The binder covers a largely helical surface of a DUF4290 domain-containing protein from the Bacteroidota/Chlorobiota group, where aromatic and aliphatic side chains form a nonpolar patch bordered by charged residues, most of them basic. All structures and changes in binding described here are computed, not measured.

Target sequence: MSYDRDILDRKVGRNAQLFAQAIARLDTARARFPYLRILVCLIEKAHPEWTRPEPRPRRVARLAEKMSGGALCPEEVAAVAQARDDERSPRSNGQKVKR

Starting sequence of the 94-residue minibinder: NDLEEFIEELDEEIEEEMLKLMEEIPKAIAEGSDKGLKKIEKILAKMLKILKKNGITNPERYIERVGKRFAKIHGLPSETALMYNLMFKMIVRQ

Structure prediction before any mutation:
Amino acid sequence: MSYDRDILDRKVGRNAQLFAQAIARLDTARARFPYLRILVCLIEKAHPEWTRPEPRPRRVARLAEKMSGGALCPEEVAAVAQARDDERSPRSNGQKVKR
Amino acid sequence: NDLEEFIEELDEEIEEEMLKLMEEIPKAIAEGSDKGLKKIEKILAKMLKILKKNGITNPERYIERVGKRFAKIHGLPSETALMYNLMFKMIVRQ
């Protein structure tokens, strides 16, 4: 079946590829931004083994670019992923690790 | 007839409730955190629950139709309905 060969990352799935392609059709970065936040989150949840924060935004961006057939700008996606990492960092919350 | 009018009023009530729930999706997206994603999941799950309660057999098609109306009402890009339908599939049905 040819559609099985169209799935670039089976952990993320076909619907996420379609989602990335749909985001790319939005005309402005402002329009794309909220949906890119969702896409990045879904990619990261599908790849929990990507734990190191330095390469992870680039890995996410590279996958999103490929999933969109090259239509998404990887620098834009990486910036969204980096902003998400900054928001999730426990260092900025003053919170100690549980226990 | 009166029965057809009553059925149309029920359909309108379900659709209005769906449209109100959809208004919360952009707010949750703007939050931009894991909490925002969890809120989106809860919103979409509630939509599915309401559709099942009311006998809607193809929730994905229903959400697509209402999403098109939502986008028209709020002057959003035509892609909005597709985006919401895909989020539903990725987050709730998958």

The binder's fifth helix lies along the target from Asn15 to Leu26, while its second and third helices meet the stretch from Pro34 to Lys45 and reach Arg84. Each design is made from and compared with the template, the best design so far, which at first is the starting sequence.

The first design has glutamate in place of Asp34 and proline in place of Leu86. Asp34, in the third helix, forms a salt bridge with target Arg84, and Leu86, in the fifth, rests against target Asn15, Leu18 and Phe19. Together the edits greatly decrease predicted affinity. Glu34 only grazes target Lys45, Pro86 retains just Phe19, and binder Leu82 loses target Ala22. Proline probably distorts the helix, although the lost salt bridge may also contribute.

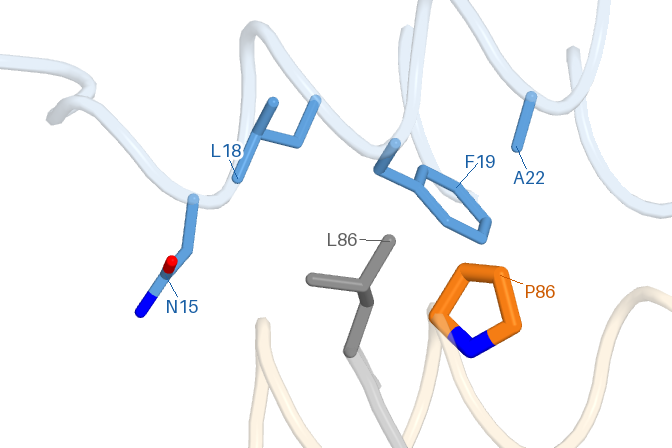
Proline in place of Leu86, with the old side chain gray, the new one orange, and target Asn15, Leu18, Phe19 and Ala22 blue. Throughout, dashed lines are the polar contacts of just the one model drawn; a bond that most other predictions lack is treated as absent in the text.

The next design puts methionine in place of Pro77, a loop residue touching target Leu26. This edit is predicted to weaken binding severely. The binder can no longer be placed reliably on the target, perhaps because proline's rigidity helps set the loop leading into the fifth helix.

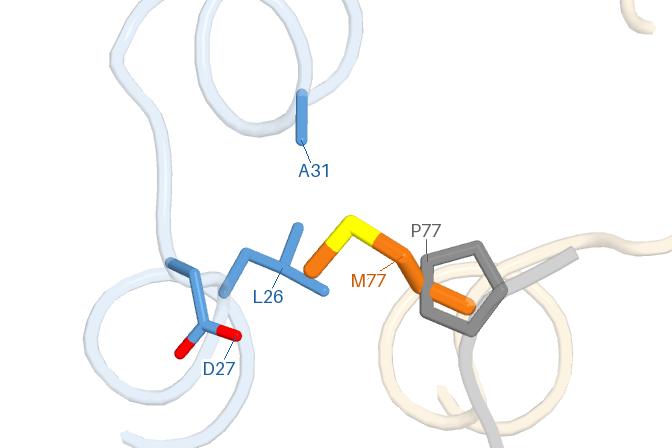
Methionine in place of Pro77, overlaid on the template's pose, with target Leu26, Asp27 and Ala31.

Glutamine in place of Met90 alters a fifth-helix residue that contacts target Asn15, Ala16, Phe19 and Leu42. Computed affinity after this edit is reduced. Gln90 keeps only Leu42, suggesting that a polar amide is a poor substitute for methionine on this mostly nonpolar surface.

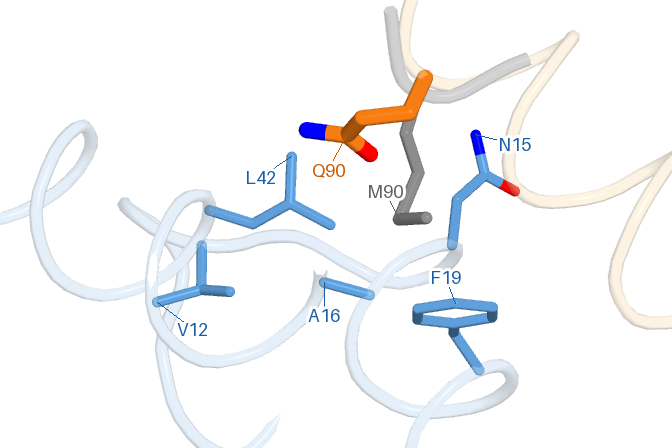
Glutamine in place of Met90, with target Asn15, Ala16, Phe19 and Leu42.

Threonine in place of Ser33 is paired with isoleucine in place of Leu86. Ser33, in the third helix, brushes target Arg37 and Arg84, while Leu86 covers target Asn15, Leu18 and Phe19. Here the edits sharply lower modelled binding. Thr33 grazes only Arg37. Ile86 keeps leucine's partners, but binder Lys89 loses target Asn15, and binder Met90 loses target Ala16 and Phe19. Both new side chains branch close to the backbone, which may unsettle their helices and the packing nearby.

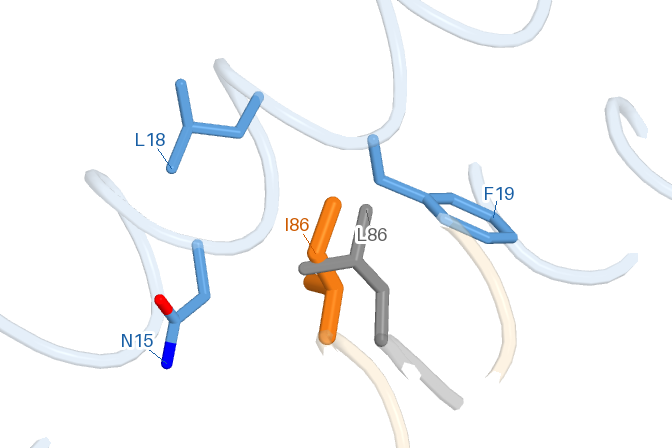
Isoleucine in place of Leu86, with target Asn15, Leu18 and Phe19.

Another design has glycine in place of Glu60 and leucine in place of Met83. Glu60, in the fourth helix, has no stable target contact, whereas Met83, in the fifth, sits among target Phe19, Ala22, Ile23 and Tyr35. The predicted result is better binding. Leu83 keeps those partners and adds Leu26. Leucine may fit the patch more snugly, but its effect cannot be separated from that of Gly60. Both edits pass into the new template.

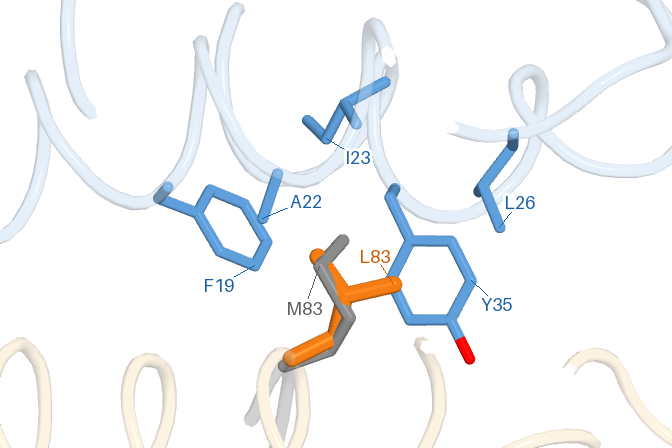
Leucine in place of Met83, with target Phe19, Ala22, Ile23, Leu26 and Tyr35.

Aspartate in place of Ser33 comes with tyrosine in place of Asp34. In this template, Ser33 lightly touches target Arg37 and Arg84, and Asp34 forms salt bridges with target Lys45 and Arg84. These edits do not appreciably alter predicted affinity. Tyr34 merely skims Arg84, and Asp33 makes marginal contact with target Arg37, Cys41 and Arg84. The relocated negative charge may offset the lost salt bridges. Neither edit is carried forward.

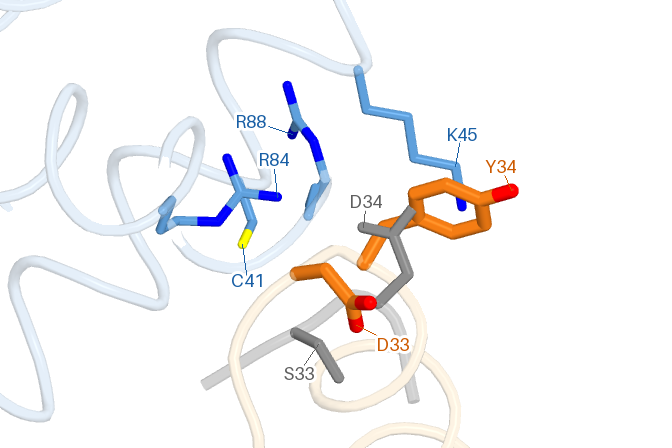
Aspartate in place of Ser33 and tyrosine in place of Asp34, with target Cys41, Lys45, Arg84 and Arg88.

Methionine in place of Leu82 and serine in place of Leu83 change neighbours that both touch target Ala22, with Leu83 also covering the surrounding nonpolar patch. The pair is expected to weaken binding greatly. No dependable bound arrangement emerges. A small, polar serine would plausibly leave the patch unfilled, though Met82 may share responsibility.

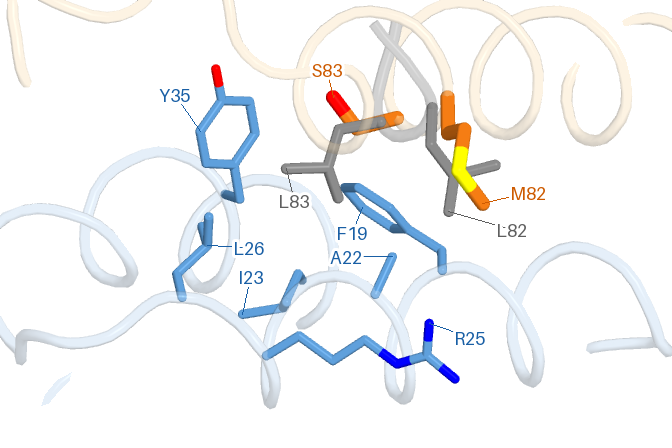
Methionine in place of Leu82 and serine in place of Leu83, with target Phe19, Ala22, Ile23, Leu26 and Tyr35.

Arginine in place of Lys89 changes a fifth-helix residue lying against target Asn15. Predicted affinity afterwards is essentially unchanged. Arg89 keeps the contact and adds a hydrogen bond to Asn15, which may gain little because water competes for the same groups. The template retains lysine.

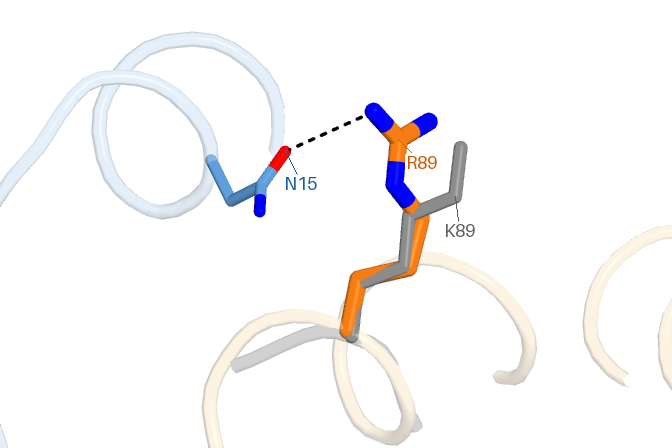
Arginine in place of Lys89, with target Asn15.

The next design has methionine in place of Leu83 and valine in place of Met87. Leu83 spans the patch around target Phe19, and Met87, a helical turn away, touches target Phe19 and Ile38. Here computed binding falls steeply, and the binder's position becomes uncertain. Since the starting design accommodates Met83, the shorter, branched Val87 is the likelier cause, although it is not tested alone.

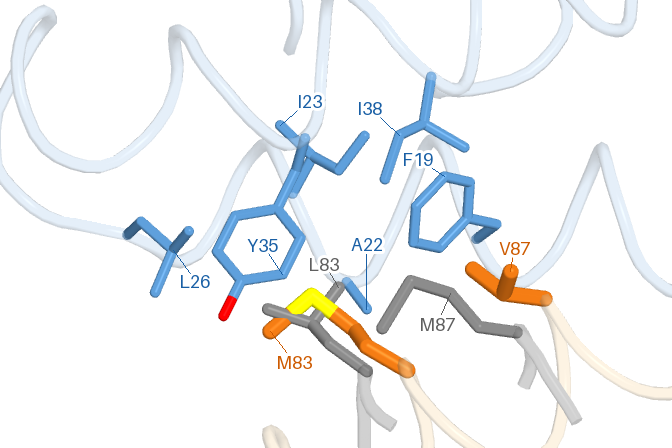
Methionine in place of Leu83 and valine in place of Met87, with target Phe19, Ile23, Tyr35 and Ile38.

Asparagine in place of Lys89 accompanies phenylalanine in place of Met90. Both original residues touch target Asn15, and Met90 also reaches Ala16, Phe19 and Leu42. In short, much worse binding is expected. Asn89 scarcely reaches Asn15, while Phe90 keeps all of methionine's partners. The contacts do not fully explain so large a loss, though a rigid ring may fit less comfortably than a flexible chain.

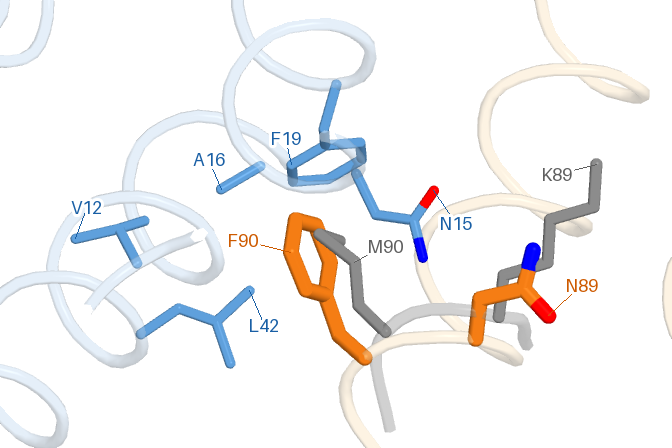
Asparagine in place of Lys89 and phenylalanine in place of Met90, with target Asn15, Ala16, Phe19 and Leu42.

Methionine in place of Ala30 enlarges a second-helix residue that only grazes target Arg37. The edit increases the binder's predicted affinity. Met30 makes no lasting target contact, so any benefit is probably indirect. In this design, nearby binder Ser33 rests against target Arg84 and hydrogen bonds to Glu87, which suggests a local adjustment of the fit. Met30 joins Gly60 and Leu83 in the template.

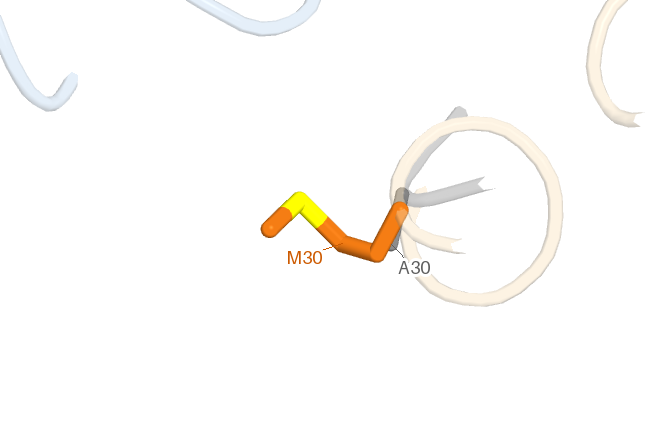
Methionine in place of Ala30, with no target residue near enough to be drawn.

Asparagine in place of Ser33 is combined with tyrosine in place of Lys89. Ser33 now engages target Arg84 and Glu87, and Lys89 still meets target Asn15. The combination weakens modelled binding. Both new residues make only faint contact with those partners, and the hydrogen bonds to Glu87 disappear. Serine's small hydroxyl-bearing side chain may suit this template better, but either edit could account for the loss.

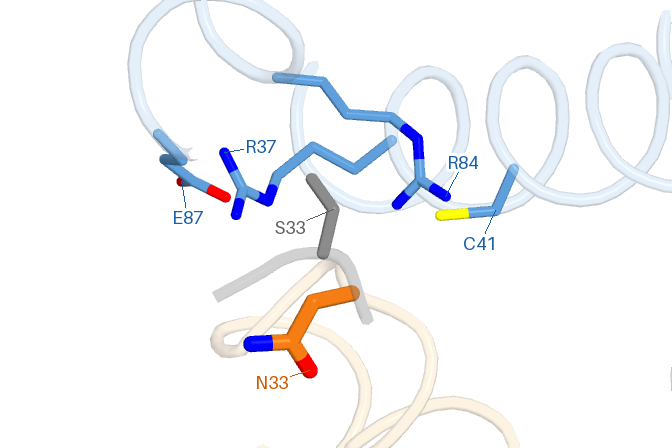
Asparagine in place of Ser33, with target Arg37, Cys41, Arg84 and Glu87.

Threonine in place of Ser33 and glutamine in place of Leu37 both alter the third helix, where Ser33 bonds to target Glu87 and Leu37 lies against target Cys41 and Lys45. Predicted affinity after these edits is greatly reduced. The complex has no reliable geometry. Crowding at position 33 and lost nonpolar packing at position 37 are both possible causes.

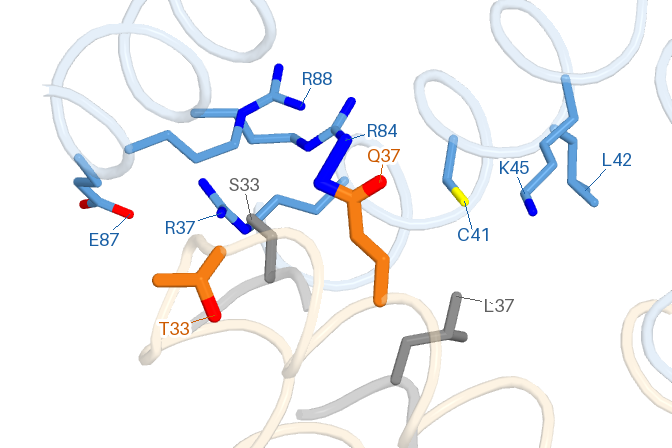
Threonine in place of Ser33 and glutamine in place of Leu37, with target Cys41, Lys45, Arg84 and Glu87.

In the fifth helix, lysine in place of Glu79 is paired with leucine in place of Ile91. Glu79 contacts target Arg25 and Leu26, and Ile91 brushes target Ile38. Here the edits lower expected binding. Leu91 gains target Leu42, but Lys79 loses Leu26 and brings a positive charge close to Arg25. That repulsion probably outweighs any benefit from the new packing.

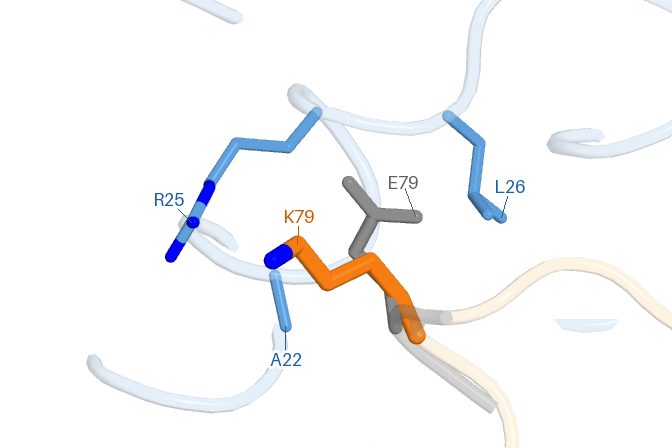
Lysine in place of Glu79, with target Ala22, Arg25 and Leu26.

Asparagine in place of Asp34 changes the salt-bridge partner of target Arg84. The prediction is for worse binding. Asn34 still hydrogen bonds to Arg84, and because the two side chains are similar in shape, the missing negative charge is the likely reason. The earlier design with Tyr34, which holds level, supplies such a charge at position 33.

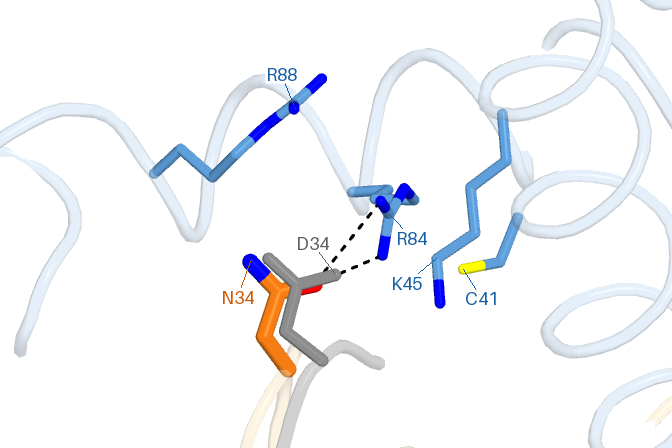
Asparagine in place of Asp34, with target Cys41, Lys45, Arg84 and Arg88.

Glutamate in place of Leu86 comes with valine in place of Ile91. Leu86 covers target Asn15, Leu18 and Phe19, while Ile91 just reaches target Ile38. These edits greatly decrease computed affinity. No trustworthy placement of the binder results. Burying a charge against Leu18 and Phe19 is probably costly, though an effect of Val91 cannot be excluded.

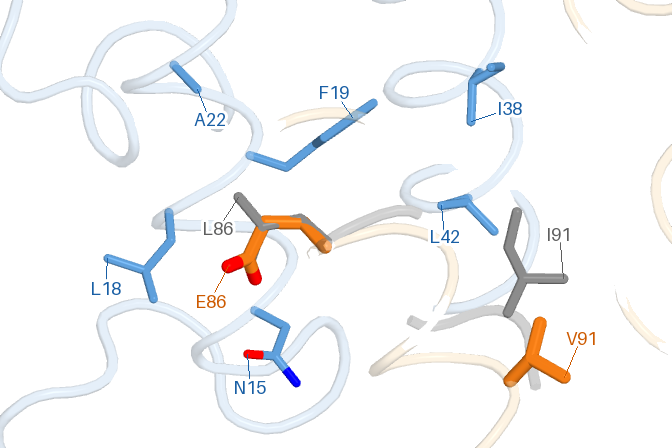
Glutamate in place of Leu86 and valine in place of Ile91, overlaid on the template's pose, with target Asn15, Leu18, Phe19 and Ile38.

The best design overall has methionine in place of Ala30, glycine in place of Glu60 and leucine in place of Met83. It is predicted to bind far better than the starting design, and its interface is modelled with confidence.

Final sequence: NDLEEFIEELDEEIEEEMLKLMEEIPKAIMEGSDKGLKKIEKILAKMLKILKKNGITNPGRYIERVGKRFAKIHGLPSETALLYNLMFKMIVRQ

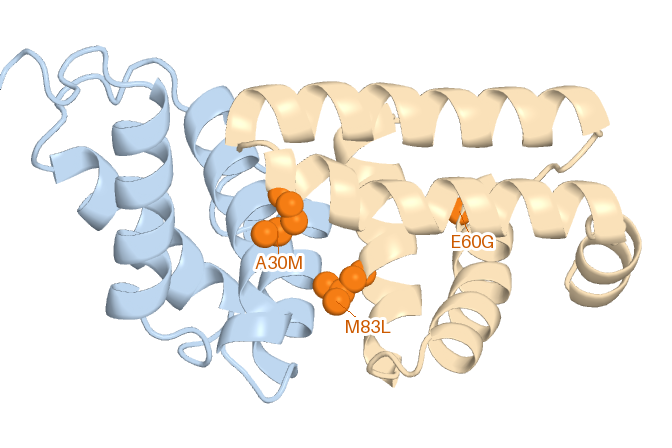
The final complex, with the target pale blue, the binder pale orange and the side chains that differ from the start as orange spheres.

Against this target, the predictions favor a nonpolar face on the binder's fifth helix, with Leu83, Leu86, Met87 and Met90 gathered around target Phe19, supported by Leu82 and the loop residue Pro77. Binder Ile29, Leu37 and Ile40 extend the packing to the target helix bearing Ile38 and Cys41. At the edges, the predictions favor a negative charge near target Arg84, as binder Asp34 provides, a serine at position 33 to bond with target Glu87, and lysine or arginine at position 89. Methionine is preferred to alanine at position 30, despite having no steady contact of its own.

The predictions argue against replacing Pro77 and against polar residues on the nonpolar face. On the less certain evidence of paired edits, they also disfavor proline at position 86, side chains branched near the backbone at 33, 86 or 87, an aromatic ring at 90, and a positive charge at 79 beside target Arg25.